Side Chains at a Nanobody's Interface with a Streptomyces Oxidoreductase

The starting design is a 125-residue nanobody that sits against a loop-rich surface of its target, an oxidoreductase from Streptomyces.

Starting design: QVQLQESGGGLVQPGGSLRLSCAASGFTISDYSMSWVRQAPGEGREWVSYISGIDGSTYYADSVKGRFTIARDNVKNTLYLLMDSLKSDDTAVYYCARIGFREDDNGNPGISNVWGQGTQVTVSS

Target: MIGQSEETAMTYRAYRRCPNCGDTMQDFRELEGDAEKAAAEEALRPVLEGHPFVAKDYHRCARPGCRRIQRKDHWRTGATLPEEY

Backbone model:
Amino acid sequence: MIGQSEETAMTYRAYRRCPNCGDTMQDFRELEGDAEKAAAEEALRPVLEGHPFVAKDYHRCARPGCRRIQRKDHWRTGATLPEEY
Amino acid sequence: QVQLQESGGGLVQPGGSLRLSCAASGFTISDYSMSWVRQAPGEGREWVSYISGIDGSTYYADSVKGRFTIARDNVKNTLYLLMDSLKSDDTAVYYCARIGFREDDNGNPGISNVWGQGTQVTVSS
């Protein structure tokens, strides 16, 4: 259990529309770890239009197997992570 | 109607300080993510600093971290870049930008900025 780290009191959760889950509302979580963040940046590169990647602006669908990442403030602006993620 | 107007640039010696301002009209600055971007002569645009409209978190390029501070004044609807310990490498036109979103003609989403006119900063001994 990573309870101490989970305390990170900052357990983020948002309930948002997910295009990858048939446009149903899903729980979204923060991006985690350098590998996931790097993969997110690469997947989002066409969306960024030269804007720097700021990981905290995005969140990921928490449904098992879903790889959707999207902006916290604009659900349609997002991408899908590679299958290994 | 949406406009950004930068000011506060000028000539300064190395080690000096400047405060750039970006007055926003037609929208509430705290509702949007905002950034500073600079362009040196003959170079492409380089992102400098970003303040999130989501939670107010601030971010800086490594080249300016510890020397520059992004801030906003919601009463004056103005974004600032406080620049300390200026170096010759900081010479550039500085633009502020409001982060927005749009779809292209094919429905592909993307970030679409609103830009100001820029203000010149020259660091020279």
């Amino acid at each position: 259990m990573i309870g101490q780290s989970e305390e990170t009191a900052m357990t983020y959760r948002a309930y948002r529309r997910c295009p990858n889950c048939g446009d149903t509302m899903q729980d979204f979580r923060e991006l985690e770890g350098d590998a996931e963040k790097a993969a997110a940046e690469e997947a989002l590169r066409p969306v960024l239009e030269g804007h720097p990647f700021v990981a905290k602006d995005y969140h990921r669908c928490a449904r098992p197997g879903c790889r959707r990442i999207q902006r916290k403030d604009h659900w349609r602006t997002g991408a899908t992570l590679p299958e290994e993620y | 109607q949406v406009q950004l107007q930068e000011s506060g640039g000028g000539l300064v010696q190395p080690g000096g300080s400047l405060r750039l301002s970006c007055a926003a009209s037609g929208f509430t600055i705290s509702d949007y993510s905002m950034s500073w971007v600079r362009q040196a002569p003959g170079e492409g645009r380089e992102w400098v600093s970003y303040i999130s409209g989501i939670d107010g978190s601030t971010y800086y390029a490594d080249s300016v971290k510890g020397r520059f501070t992004i801030a906003r004044d919601n009463v004056k609807n103005t974004l600032y870049l406080l620049m300390d310990s200026l170096k010759s490498d900081d010479t550039a036109v500085y633009y502020c930008a409001r982060i927005g979103f749009r779809e292209d003609d094919n429905g592909n989403p993307g970030i679409s900025n609103v830009w100001g006119q820029g203000t010149q900063v020259t660091v020279s001994s």

Numbering runs sequentially along each chain, without an antibody scheme, and residues are the binder's unless marked as the target's. Framework Trp47 rests on target Pro52. In CDR2, Tyr50 hydrogen-bonds to target Asp57, while Ile54 and Tyr59 add packing. In CDR3, Ile99 and Ile111 meet target His51, and Phe101 lies along the target stretch from Arg71 to Thr77.

All structures here are computed, and every statement about binding is a prediction from a modeled interface, not a measurement. Each candidate is compared with the parent sequence, meaning the best design so far.

1. What happens to binding when Ile54 changes to Lys and Ile99 to Tyr? Result: It is predicted to fall sharply, and the parent sequence stays. Ile54 lies against target Asp57, Lys72 and Asp73, and Ile99 against target His51. The candidate cannot be placed reliably on the target, and neither substitution can be blamed alone.

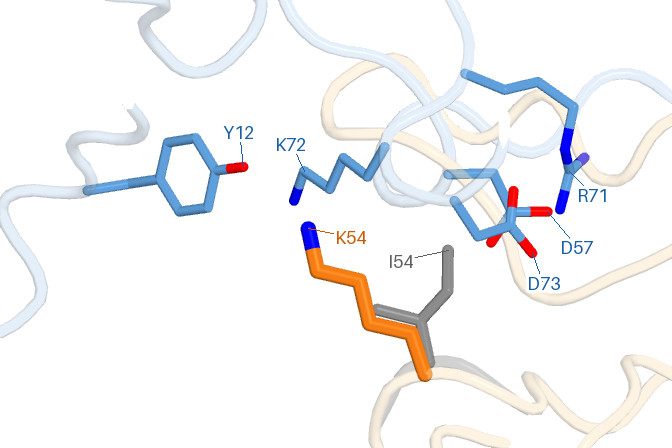
Ile54 to Lys, overlaid on the parent's pose near target Asp57, Lys72 and Asp73, with the old side chain gray, the new one orange and target residues blue. Throughout, dashed lines are the polar contacts of just the one model drawn; the text follows the consensus of the predictions, so the two can differ.

2. True or false: with Ser52 to Arg, the candidate binds less well than the parent sequence. Result: False; predicted binding is far better, and Arg52 is carried forward. Serine only grazes target Asp57. The long, positive arginine forms salt bridges with target Glu7 and Asp57 and hydrogen-bonds to the backbone of target Lys56. The pose shifts, and Ser35 and Ser57 gain hydrogen bonds. Together these gains probably outweigh repulsion from target Lys56 and Lys72.

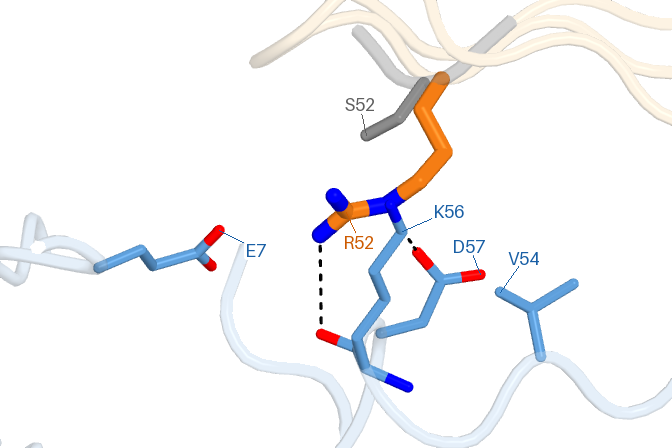
Ser52 to Arg, with target Glu7, Lys56 and Asp57.

3. Does Ile111 to Leu affect binding? Result: It seems to; modeled binding weakens, so Ile111 stays. Leucine keeps the backbone hydrogen bond to target Val47 and still touches target Leu48 and His51, but Ser35 and Ser57 lose their hydrogen bonds. Its different branching may disturb the wider fit.

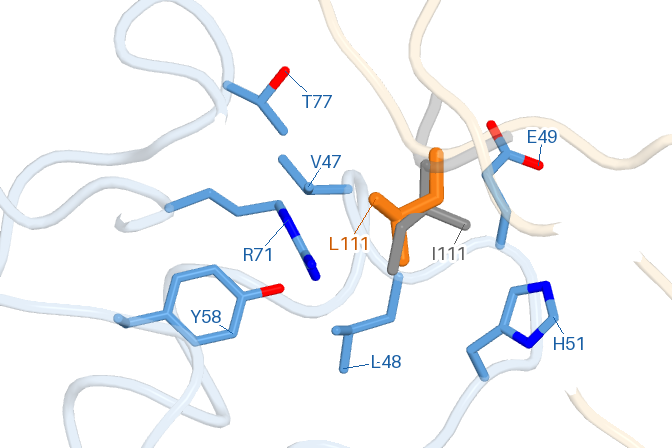
Ile111 to Leu, among target Val47, Leu48, His51 and Arg71.

4. After Pro109 to Arg, does the binder attach better? Result: Yes, it is predicted to, and Arg109 joins the parent sequence. Proline rests on target Val47, whereas arginine only brushes target Pro46 and Val47. These contacts do not explain the gain.

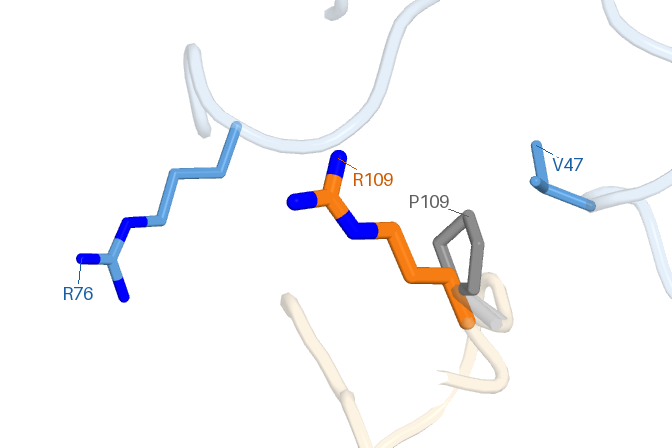
Pro109 to Arg, with target Val47 and Arg76.

5. What happens to binding in the Arg52 to Asn candidate? Result: Computed binding drops steeply, and Arg52 stays. No dependable pose emerges. Shorter and uncharged, asparagine cannot replace the salt bridge to target Asp57, which this parent appears to need.

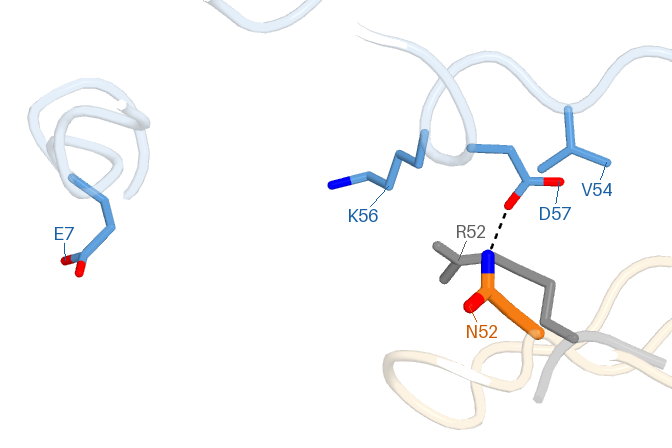
Arg52 to Asn, near target Glu7, Lys56 and Asp57.

6. True or false: with Gly110 to Ser, the binder no longer binds as well. Result: True; it is predicted to bind far less well, so Gly110 remains. Glycine makes only light contact with target Val47 and Glu49. Serine adds a hydrogen bond to that glutamate, while Ser57 loses its bond to target Lys56. The exchange does not readily explain so large a drop.

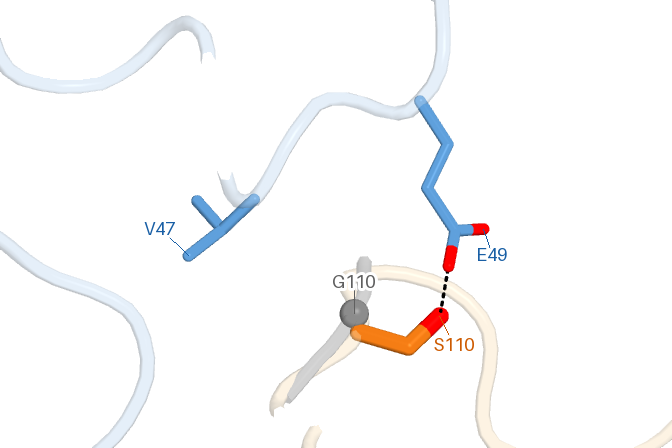
Gly110 to Ser, beside target Val47 and Glu49.

7. Do Ser30 to Gly and Gly110 to Pro affect binding? Result: They seem to; predicted binding weakens greatly, and neither is kept. Ser30 in CDR1 has no lasting target contact, and Gly110 skims target Val47 and Glu49. The candidate has no trustworthy pose. Proline may restrict the CDR3 backbone, but its effect is not isolated.

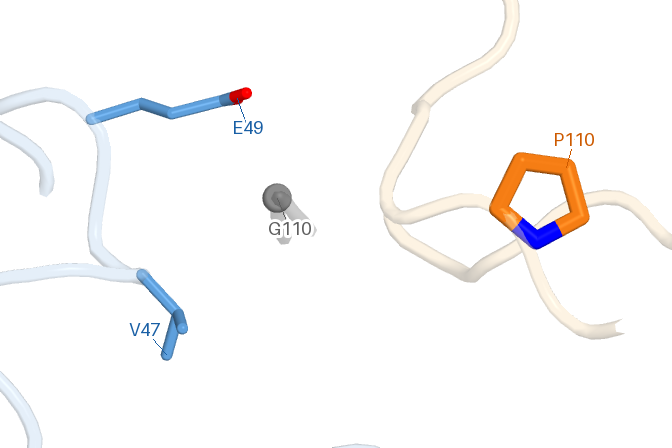
Gly110 to Pro, overlaid on the parent's pose beside target Val47 and Glu49.

8. Does the binder attach better after Ser112 to Tyr? Result: No, modeled binding is about as before, and the parent sequence stands. Serine hydrogen-bonds to target Glu49, while tyrosine leans on target His51 and hydrogen-bonds there. Trp47 loses contact with target Gly50 and His51, so gains and losses may cancel.

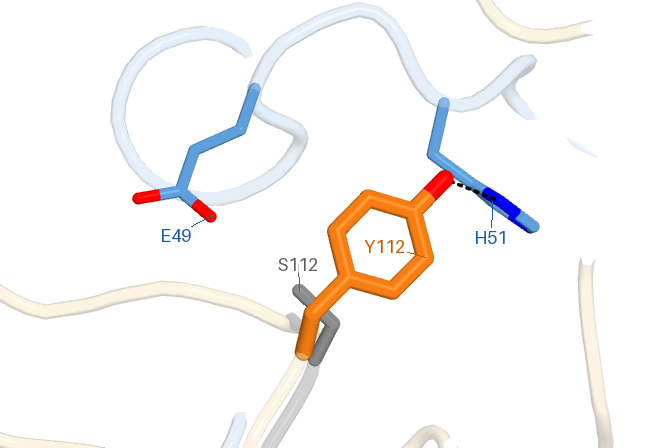
Ser112 to Tyr, with target Glu49 and His51.

9. What happens to binding with Asp55 to Ser? Result: It is expected to go far down, so Asp55 stays. This CDR2 aspartate forms a salt bridge with target Lys56, and with neutral serine no reliable pose is found. The charge pair probably helps anchor the loop.

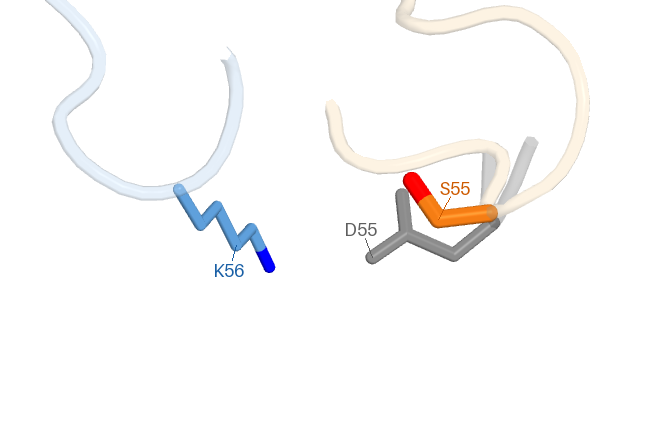
Asp55 to Ser, overlaid on the parent's pose beside target Lys56.

10. True or false: with Arg52 to Ser, binding falls below that of the parent sequence. Result: True, by a wide predicted margin, and Arg52 is retained. Serine hardly reaches target Asp57, so the salt bridge disappears. Asp55 and Ser57 also lose their bonds to target Lys56, suggesting that arginine supports its neighbors in this parent.

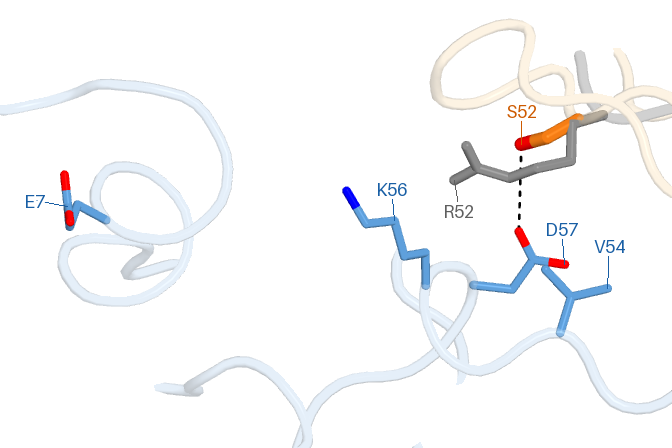
Arg52 to Ser, with target Glu7, Lys56 and Asp57.

11. Does Phe101 to Asp affect binding? Result: It seems to; computed binding is much weaker, and Phe101 stays. In the parent, the ring lies against target Arg76. Aspartate hydrogen-bonds to target His74 and Thr77 and to the backbone of target Arg76. These bonds may not repay the loss of aromatic packing and the cost of stripping water from a charged group.

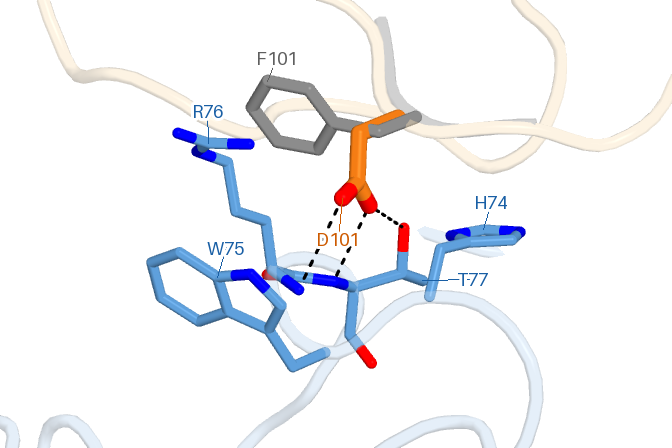
Phe101 to Asp, against target His74, Arg76 and Thr77.

12. After Arg52 to Ser and Ser112 to Tyr together, does the binder attach better? Result: Yes, predicted binding improves, and both are carried forward. Ser52 again gives up the salt bridge to target Asp57. Tyr112 contacts target Glu49 and His51 and hydrogen-bonds with both, while Ser33 gains a bond to target Asp73. Alone, Ser52 is very costly and Tyr112 neutral, so their effects do not simply add. The smaller residue may let the binder settle in a way that suits the tyrosine.

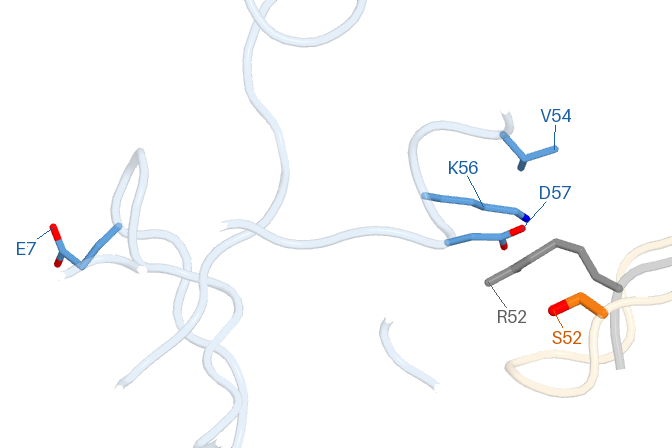
Arg52 to Ser, near target Val54, Lys56 and Asp57.

13. What happens to binding with Ser30 to Glu and Gly110 to Ser? Result: It is predicted to stay about level, and neither is kept. Position 30 has no steady contact either way. Ser110 hydrogen-bonds to target Glu49, whose salt bridge passes from binder Arg102 to binder Arg45. The contrast with candidate 6 suggests that the effect of Ser110 depends on the surrounding sequence.

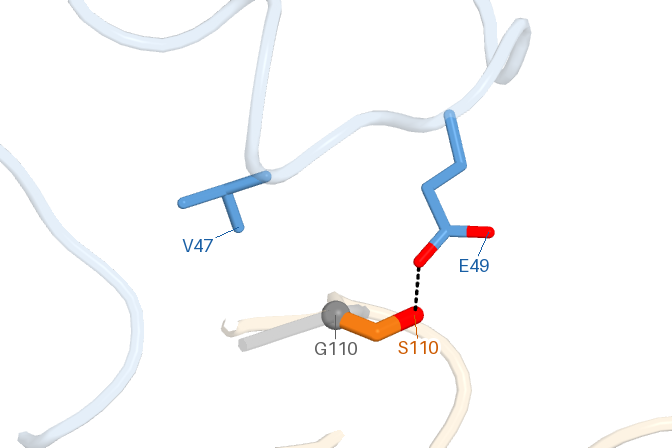
Gly110 to Ser, with target Val47 and Glu49.

14. True or false: with Ile111 to Lys, the binder no longer binds as well. Result: True; modeled binding is far weaker, and Ile111 remains. Isoleucine nestles among target Leu48, His51 and Arg71, with its backbone bonded to target Val47. The candidate cannot be placed with confidence, plausibly because lysine brings a positive charge into a partly nonpolar site beside an arginine.

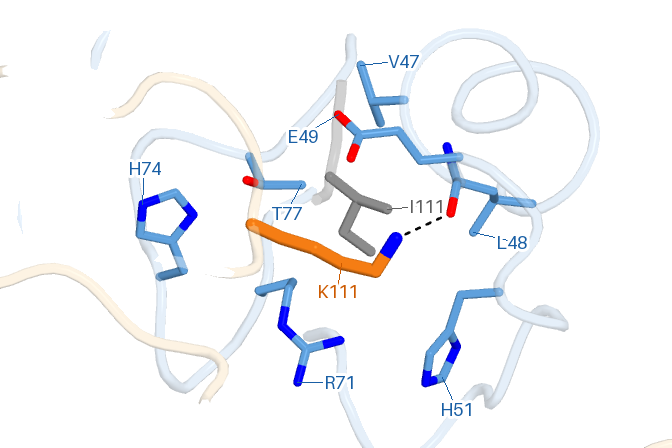
Ile111 to Lys, among target Val47, Leu48, His51 and Arg71.

15. Do Ser57 to Asp, Arg102 to Ser, Arg109 to Pro and Gly110 to Ser affect binding? Result: They seem to; predicted binding improves, and all four enter the parent sequence. Binder Asp57 turns a hydrogen bond with target Lys56 into a salt bridge. Position 102 loses its salt bridge to target Glu49, which now hydrogen-bonds to Ser110. Pro109 rests on target Val47, which arginine only brushes. Charge pairing and nonpolar contact may both help, but no single substitution can take the credit.

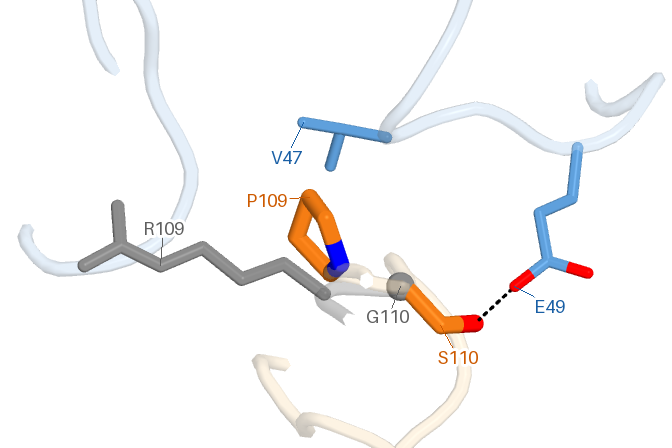
Arg109 to Pro and Gly110 to Ser, beside target Val47 and Glu49.

16. Does the binder attach better after Tyr59 to Asp? Result: No, it is predicted to attach far less well, and Tyr59 stays. Tyrosine covers target Val54, whereas aspartate merely grazes target Pro52, and Tyr50 also loses contact with that valine. A small, charged side chain is probably a poor cover for this nonpolar patch.

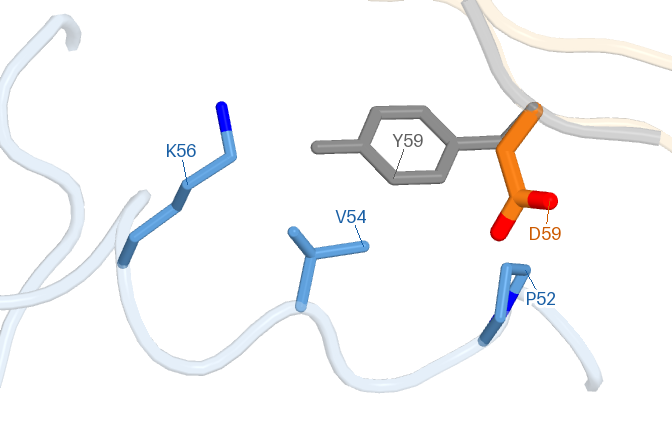
Tyr59 to Asp, with target Pro52, Val54 and Lys56.

17. What happens to binding in the Gly100 to Asn candidate? Result: Computed binding falls a long way, so Gly100 is kept. Its backbone hydrogen bond to target Thr77 gives way to contact with target His74, and Ile111 loses touch with target Arg71 and Thr77. A side chain here may push CDR3 out of its close fit.

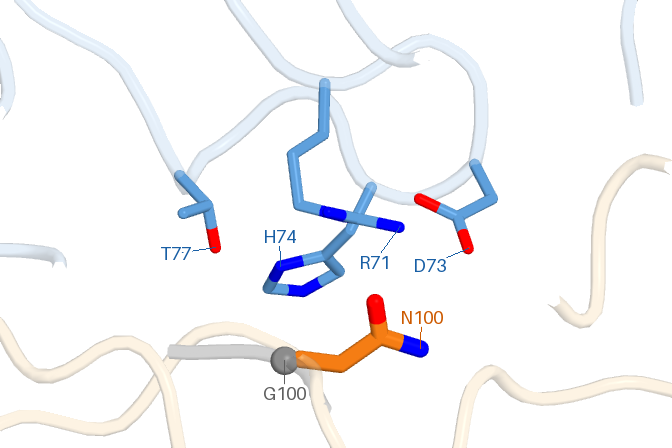
Gly100 to Asn, near target Arg71, His74 and Thr77.

18. True or false: with Ser30 to Gly, Gly100 to Ser, Ser110 to Pro and Tyr112 to Leu, binding falls below that of the parent sequence. Result: True; predicted binding is far worse, and none is kept. Gly30, like Ser30, has no steady contact. Ser100 lacks the bond to target Thr77, Pro110 touches target Val47 and Glu49 without serine's hydrogen bond, and Leu112 loses contact with target His51. Ser33 and Ser35 also lose hydrogen bonds. The cost cannot be pinned on any one substitution.

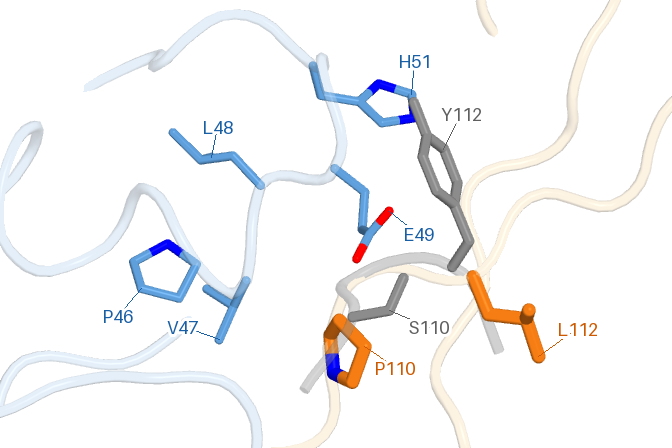
Ser110 to Pro and Tyr112 to Leu, with target Val47, Glu49 and His51.

Candidate 15 is the best overall, with a confidently modeled interface and far better predicted binding than the start. Its net substitutions are Ser57 to Asp, Arg102 to Ser, Gly110 to Ser and Ser112 to Tyr.

Final design: QVQLQESGGGLVQPGGSLRLSCAASGFTISDYSMSWVRQAPGEGREWVSYISGIDGDTYYADSVKGRFTIARDNVKNTLYLLMDSLKSDDTAVYYCARIGFSEDDNGNPSIYNVWGQGTQVTVSS

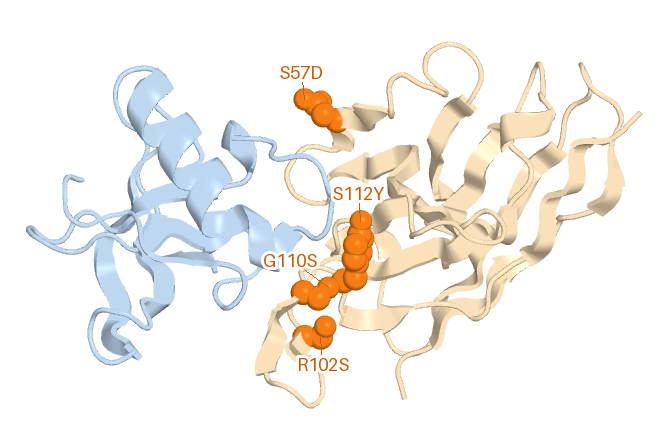
The final complex, with the target pale blue, the binder pale orange and side chains that differ from the start as orange spheres.

Against this target, the predictions favor an acidic, aromatic CDR2. Binder Asp55 and Asp57 pair with target Lys56, although only Asp55 is tested alone. Tyr50 and Tyr59 cover target Val54. Outside that loop, Trp47 rests on target His51 and Pro52, and the small, polar Ser33 and Ser35 supply hydrogen bonds.

In CDR3, they favor a close, largely nonpolar fit: glycine at 100 beside target Thr77, an aromatic ring at 101 against target Arg76, and isoleucine at 111 among target Val47, Leu48 and His51. Other preferences depend on context. Position 52 favors arginine alongside Ser112, but serine once Tyr112 lies on target His51. Pro109 and Ser110 are favored only as part of a group of substitutions.

The predictions argue against replacing Tyr59, Phe101 or Ile111 with the charged residues tried, removing the charge at 55, or adding a side chain at 100. They also caution against trading good packing for extra hydrogen bonds.